Designing a nanobody against holo-[acyl-carrier-protein] synthase

How can a binder grip a surface where charged and greasy groups lie side by side? This largely helical site on holo-[acyl-carrier-protein] synthase from Eubacteriales mixes arginine and glutamate with alanine, leucine and proline. Covering nonpolar groups is generally favorable, but polar groups that lose their water need new partners.

Every structure here, and every gain, loss or unchanged outcome, is estimated by computation rather than measured.

Target sequence: MIRGIGIDLLETERIRAALERPGFREKYYTAAELALSPRQLANNFAVKEAVAKAFGFGFRYFGPVEIEVLRDAAGKPYVRLHGRAGKMALRLRIKKVHVSLSDTERHIMAAAVMER

Starting nanobody: QVQLVESGGGLVQAGGSLRLSCAASGFTSNILPYWWYRQAPGKEREWVAAINVGTGATWYADSVKGRFTISRDNAKNTVYLQMNSLKPEDTAVYYCNVVRKRSYLRASSYWGQGTQVTVSA

Backbone model:
């Protein structure tokens, strides 16, 4: 059963500018994420936004760092939920979070589908 | 205590080369990413290059791709930025940076003092 769907579209340059500010990487990314390229970090932020929208409360109860975005062996993005985001998923009986992204030089689009 | 020290900056003619070094001390971790940034007078700090020290993977800003090479000597805990075909637009203070995550909620950022690179026409 679909519990929620989230879509995020953002300008790549806004996230690139944010990545250059002191404090941004420290606050929003896990250690495993910080090993990724700057482009992948920007893409991950869009995925975090889409997941927050799929929950339906944005980042009201947890932060973007709690939505970890990694890549499997085939390069496909996937999500791990930590802390309060993980607890919320359990409370809502969410079994899987499916994510996808696409990007161009100017935009990043991410989608998230939550499945019970 | 983690400290980063940049060196190798200086004055060079356009078309020339410089090699910057970032020496790290107080580190025991070998998985922290190293990032090079630069800041020209009156401009925002911008990213230049990065290296994943665990995998050896490297990434470059479009403005420096093909001209700059980032590398690491793991035995010396030192990261290098080889800068070739330098342009006046490359004039800036160059900083190296690492972020150390103690948990998903706690992080520390470490910056060196910077090294000046000046490229004359």
């Amino acid at each position: 059963m679909i519990r929620g769907i989230g879509i995020d579209l953002l300008e790549t340059e806004r996230i690139r500018a944010a990545l250059e500010r002191p404090g941004f990487r420290e606050k929003y990314y896990t250690a495993a994420e910080l090993a990724l390229s700057p482009r992948q970090l920007a893409n991950n932020f869009a995925v975090k936004e889409a997941v927050a929208k799929a929950f339906g409360f944005g980042f009201r109860y947890f932060g973007p760092v709690e939505i970890e975005v990694l890549r499997d062996a085939a390069g496909k993005p996937y999500v791990r939920l930590h802390g309060r985001a993980g607890k919320m998923a359990l409370r809502l009986r969410i079994k899987k979070v499916h994510v996808s992204l696409s990007d161009t030089e100017r935009h990043i689009m991410a989608a998230a589908v939550m499945e019970r | 205590q983690v400290q980063l020290v940049e060196s190798g900056g200086g004055l060079v003619q356009a078309g020339g080369s410089l090699r910057l070094s970032c020496a790290a001390s107080g580190f025991t971790s070998n998985i922290l990413p190293y990032w090079w940034y630069r800041q020209a007078p009156g401009k925002e700090r911008e990213w230049v290059a990065a290296i994943n020290v665990g995998t050896g993977a490297t990434w470059y800003a479009d403005s420096v791709k093909g001209r700059f090479t980032i590398s690491r000597d793991n035995a010396k805990n030192t990261v290098y930025l080889q800068m070739n075909s330098l342009k006046p637009e490359d004039t800036a203070v160059y900083y190296c940076n690492v972020v150390r995550k103690r948990s998903y909620l706690r992080a520390s950022s470490y910056w060196g003092q910077g090294t000046q690179v000046t490229v004359s026409a």

Numbering runs sequentially along each chain, without an antibody scheme. Each design makes replacements in the best nanobody so far, the incumbent, and is compared with it.

What does Asn97Ser + Lys101Leu do in CDR3?

Prediction: The design scores far below the incumbent. Asn97 originally hydrogen-bonds to target Arg25, while Lys101 bonds to the backbone of target Glu26 and Tyr29. Serine is shorter and leucine has no side-chain donor, so lost bonds are a plausible cause, but the variant cannot be placed reliably and neither replacement can be singled out.

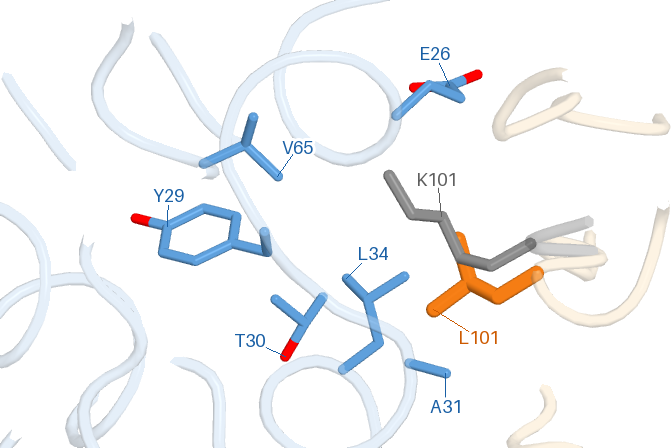
Lys101Leu is laid onto the earlier pose, with the old side chain gray, the new one orange and target residues including Glu26, Tyr29 and Ala31 blue. Here and below, any dashes link polar atoms that lie close in one sampled model; only those that persist from model to model count as bonds in the text.

How does Leu105Val, also in CDR3, fare?

Prediction: It scores about level with the incumbent, which stays. Leucine only grazes target Val65, whereas valine rests against it, but this closer nonpolar contact brings no evident advantage.

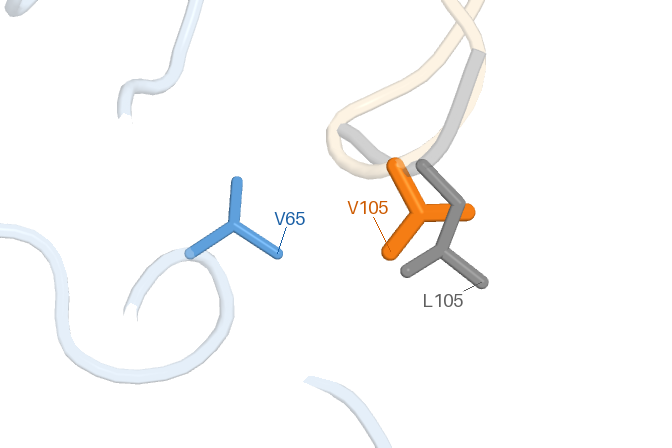
Leu105Val is shown beside target Val65.

What follows from Asn97Ile + Ser109Tyr in CDR3?

Prediction: The pair is expected to reduce affinity greatly. Isoleucine cannot reproduce the hydrogen bond from Asn97 to target Arg25, and tyrosine may be too large where Ser109 bonds to target Glu26. Both explanations are inferences, since no dependable binding arrangement emerges.

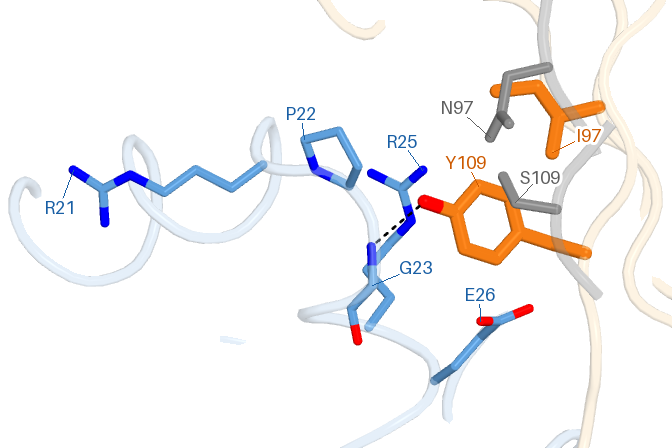
Asn97Ile + Ser109Tyr is shown with target residues including Arg25 and Glu26.

How does the interface respond to Val99Thr + Leu105Phe in CDR3?

Prediction: The modelled interface deteriorates. Val99 lies against target Glu26 and Leu34, and threonine would put a hydroxyl into that contact, while phenylalanine adds bulk near target Val65. The variant's placement is uncertain, and either could be responsible.

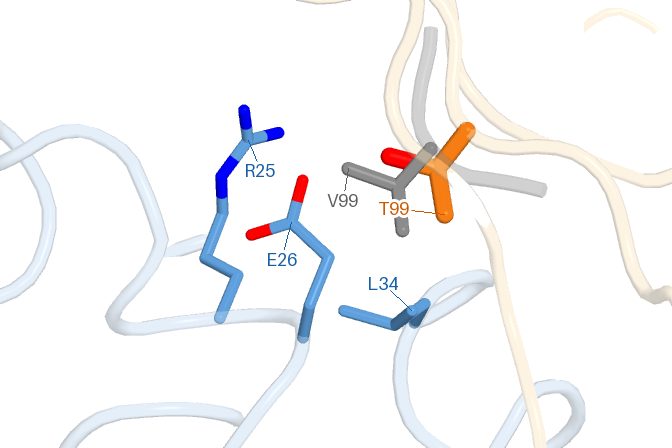
Val99Thr is shown with target Arg25, Glu26 and Leu34.

What happens when Ser108Arg adds a positive charge to CDR3?

Prediction: Expected affinity is essentially unchanged, and serine stays. It has no lasting contact with the target, and arginine merely brushes target Glu26. Opposite charges that meet so loosely probably contribute little.

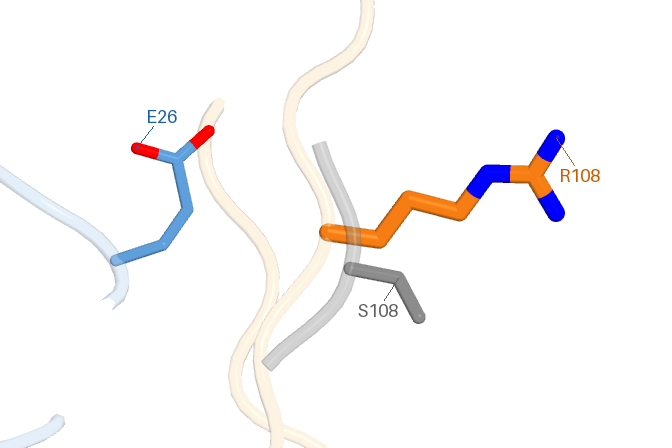
Ser108Arg is shown near target Glu26.

What is the effect of Asn52Arg in CDR2?

Prediction: It is expected to hurt badly. Asn52 hydrogen-bonds to the backbone of target Ala35, and with arginine the nanobody finds no convincing position. Arginine can also donate hydrogen bonds, so its length or charge may be what fits poorly.

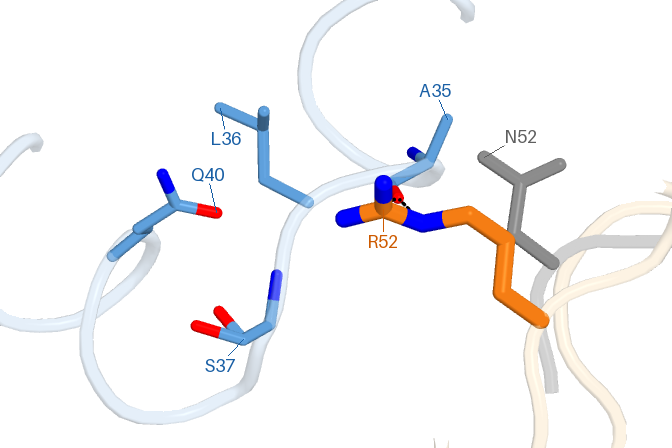
Asn52Arg is shown with target Ala35, Leu36, Ser37 and Gln40.

Where does Tyr104Pro in CDR3 leave the design?

Prediction: It scores roughly the same and is not kept. Tyrosine's contacts with target Glu66 and His82 give way to a bond between the backbones of Pro104 and target Ala31. Binder Leu32 and Leu105 gain contacts, but hydrogen bonds from binder Tyr37 to target Arg25 and from binder Lys101 to target Glu26 disappear. Gains and losses appear to cancel.

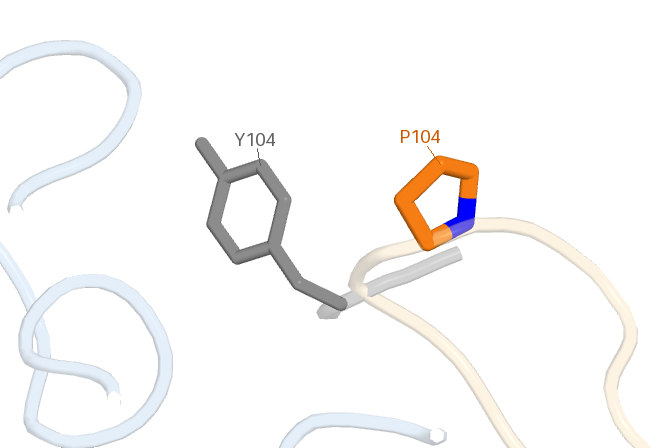
Tyr104Pro is shown with the old binder laid onto the new pose.

What does Lys101Pro do in the same loop?

Prediction: The modelled interface improves, and this design becomes the incumbent. Proline gives up lysine's bonds to the target backbone and keeps only the contact with target Ala31, while binder Pro33 leaves target Leu34. In exchange, binder Tyr104 forms a backbone-to-backbone bond with Ala31, and binder Leu105 settles against target Val65 and His82. Proline restricts backbone rotation, so it may hold the loop in a shape that serves its neighbors.

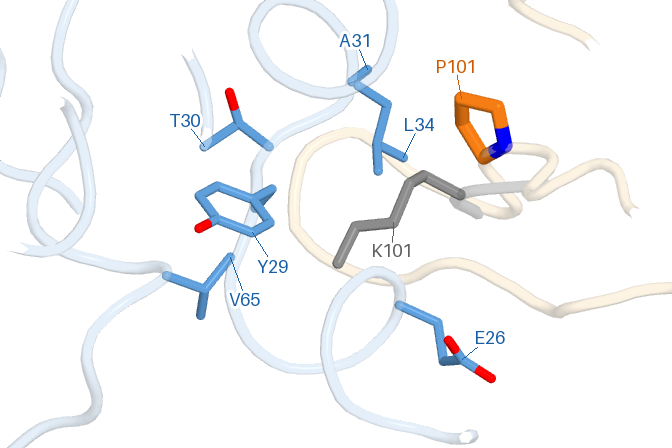
Lys101Pro is shown with target residues including Glu26, Tyr29, Ala31 and Val65.

How does Val99Ile in CDR3 compare?

Prediction: It scores far below the incumbent. Valine sits against target Arg25, Glu26 and Leu34, and the isoleucine variant yields no trustworthy complex. The extra carbon may be hard to accommodate in these particular surroundings.

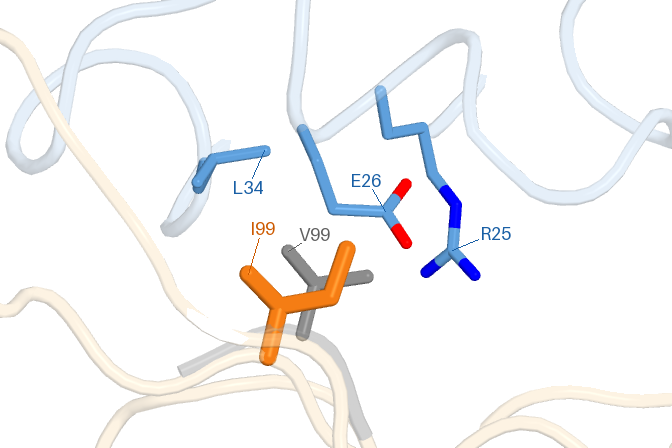
Val99Ile is shown with target Arg25, Glu26 and Leu34.

What comes of Ala50Ile + Pro101Ile, in CDR2 and CDR3?

Prediction: Together they are expected to reduce affinity. Ile50 reaches target Pro38, where alanine has no stable contact, and Ile101 still meets target Ala31. However, binder Trp35 loses Pro38, binder Val99 loses target Leu34, and the backbone of binder Trp47 loses its bond to target Glu20. Added bulk or a looser loop could explain the disruption.

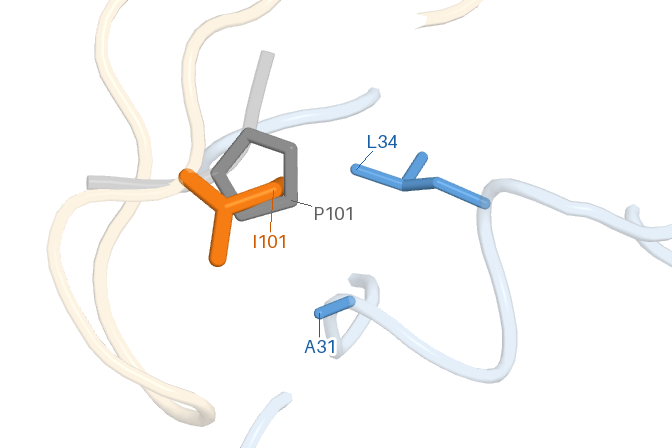
Pro101Ile is shown with target Ala31 and Leu34.

What about Pro33Val + Val99Ile, in CDR1 and CDR3?

Prediction: This pair is expected to enhance affinity, and both replacements are carried forward. Position 33 still touches target Ala35, and position 99 still touches target Arg25, Glu26 and Leu34, so the contacts do not explain the gain. Since Val99Ile alone fares poorly, Val33 evidently changes its effect, perhaps by letting CDR1 adjust to the larger side chain.

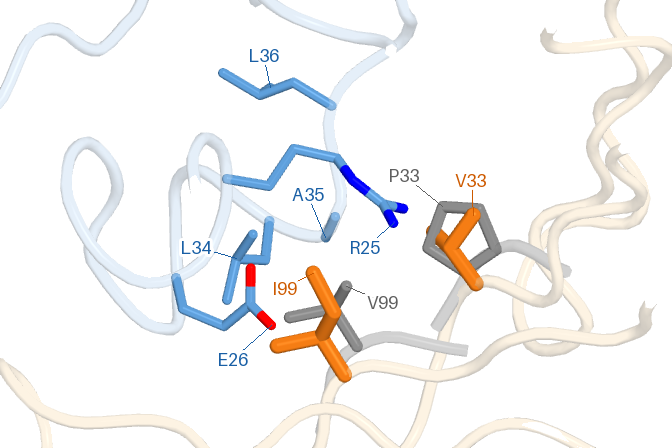
Pro33Val + Val99Ile is shown with target Arg25, Glu26, Leu34, Ala35 and Leu36.

How does Asn97Leu in CDR3 fare?

Prediction: The modelled interface deteriorates sharply. Leucine is close to asparagine in size but lacks its amide, and the hydrogen bond to target Arg25 dwindles to a glancing contact. A new bond from the backbone of binder Ser109 to target Glu26 does not compensate. This single replacement suggests that the amide matters, consistent with the serine and isoleucine designs.

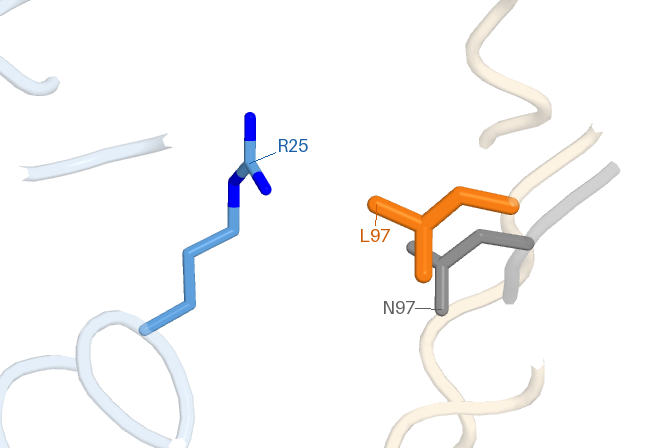
Asn97Leu is shown beside target Arg25.

What results from Trp35Tyr + Arg106Lys, in CDR1 and CDR3?

Prediction: The design scores above the incumbent and takes its place. Trp35 presses against target Arg25, Pro38 and Leu41, whereas tyrosine only skims these and target Leu34 and Leu36. Neither residue at binder position 106 holds a target contact. The smaller ring may relieve crowding, but the contacts show no clear gain and the credit cannot be divided.

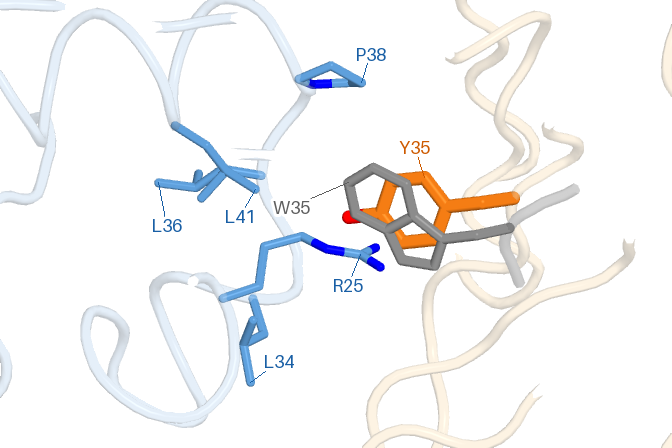
Trp35Tyr is shown with target Arg25, Leu34, Leu36, Pro38 and Leu41.

What does Leu32Gln do in CDR1?

Prediction: It is expected neither to help nor to hurt, so leucine remains. Both residues lie against target Ala35, which suggests that this contact tolerates a polar side chain of similar size.

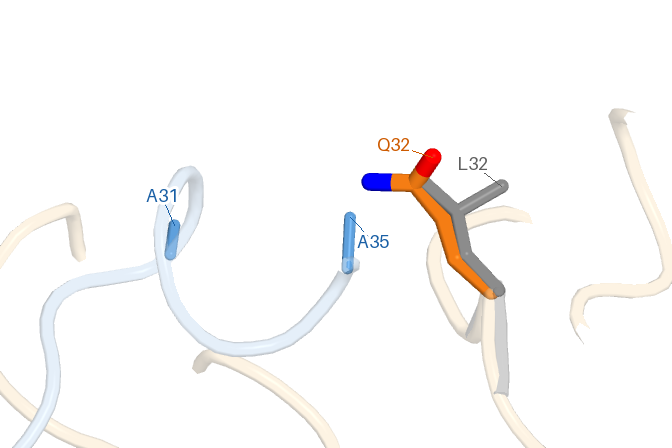
Leu32Gln is shown with target Ala31 and Ala35.

How does Tyr35Trp + Tyr104Lys, in CDR1 and CDR3, compare?

Prediction: It scores below the incumbent. Tryptophan regains its contacts with target Arg25, Pro38 and Leu41, and some others form elsewhere. Tyr104, however, spreads over target Thr30, Ala31, Ala32, Glu68 and His82 and hydrogen-bonds to Glu68, while lysine retains only His82 and the backbone bond to Ala31. Losing the broad ring plausibly costs something, though the returning tryptophan may too.

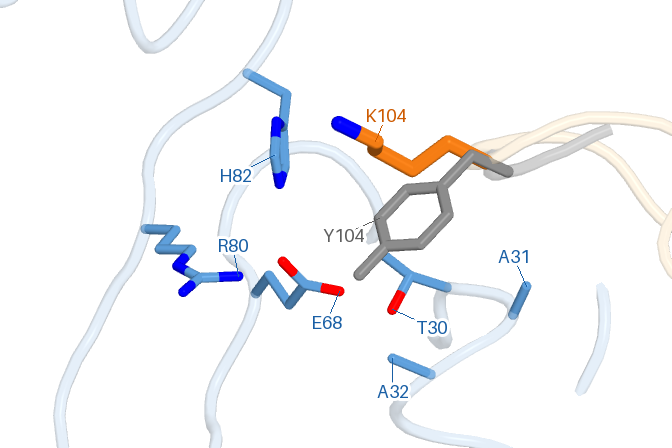
Tyr104Lys is shown with target residues including Ala31, Glu68 and His82.

What happens when Pro101Lys restores the starting residue in CDR3?

Prediction: Affinity is expected to fall steeply. Lysine touches target Ala31, as proline does, without recovering its original hydrogen bonds. Despite some gains elsewhere, binder Ile99 loses target Arg25, and binder Tyr104 no longer rests on target Ala31 and Ala32. This supports the idea that proline works by positioning the loop.

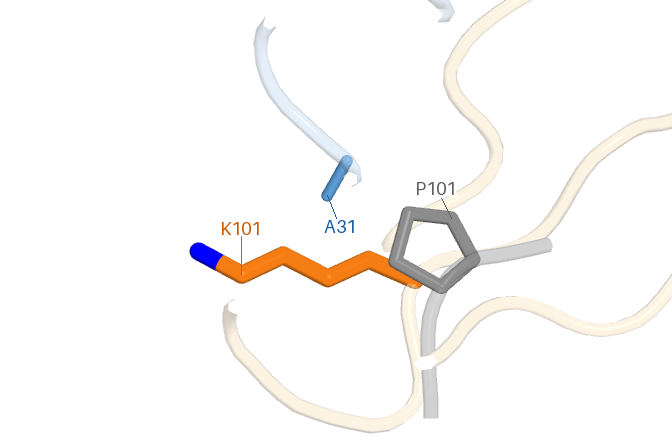
Pro101Lys is shown beside target Ala31.

What is the effect of Leu32Trp + Pro101Tyr, in CDR1 and CDR3?

Prediction: The combination is expected to hurt greatly. Position 32 shifts from target Ala35 to Ala31, and Tyr101 covers target Thr30, Ala31 and Leu34 while bonding to the backbone of target Tyr29. Other contacts also appear, but binder Val33 loses Ala35, and binder Tyr104 loses both its packing and its backbone bond with Ala31. The large rings may displace interactions worth more than those they add.

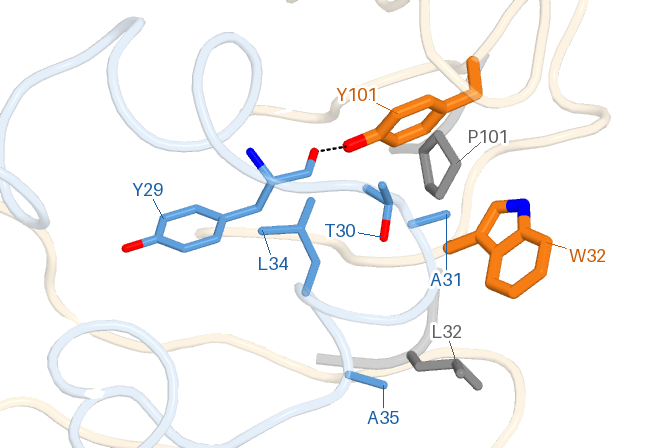
Leu32Trp + Pro101Tyr is shown with target Tyr29, Thr30, Ala31, Leu34 and Ala35.

The best design overall carries Pro33Val + Trp35Tyr + Val99Ile + Lys101Pro + Arg106Lys. It scores far above the starting nanobody, and its interface is predicted with confidence.

Final sequence: QVQLVESGGGLVQAGGSLRLSCAASGFTSNILVYYWYRQAPGKEREWVAAINVGTGATWYADSVKGRFTISRDNAKNTVYLQMNSLKPEDTAVYYCNVIRPRSYLKASSYWGQGTQVTVSA

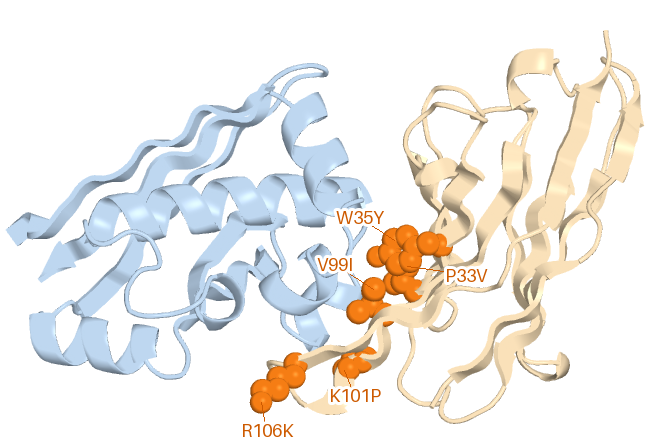
The whole final complex is shown with the target pale blue, the binder pale orange and the side chains that differ from the start as orange spheres.

The predictions favor a binder that gives this target's polar groups well-placed partners. Binder Asn97 and framework Tyr37 hydrogen-bond to target Arg25, and binder Asn52 bonds to the backbone of target Ala35, with short amides preferred at 52 and 97. Binder Trp47 and Trp59, neither of them varied, supply aromatic surface around target Pro38.

In CDR3, the predictions favor proline at 101, apparently for loop shape. With it, binder Tyr104 lies across target Ala31 and its neighbors and bonds to target Glu68, while binder Leu105 meets target Thr30, Val65 and His82. A branched nonpolar residue suits position 99 against target Arg25, Glu26 and Leu34, with isoleucine favored only alongside binder Val33. Tyrosine at 35 is favored as part of a pair with Lys106.

The predictions argue against nonpolar replacements at binder position 97, arginine at 52 and giving up proline at 101. They also discourage adding bulk simply to gain contacts, since several designs that touch new parts of the target lose existing interactions and score lower.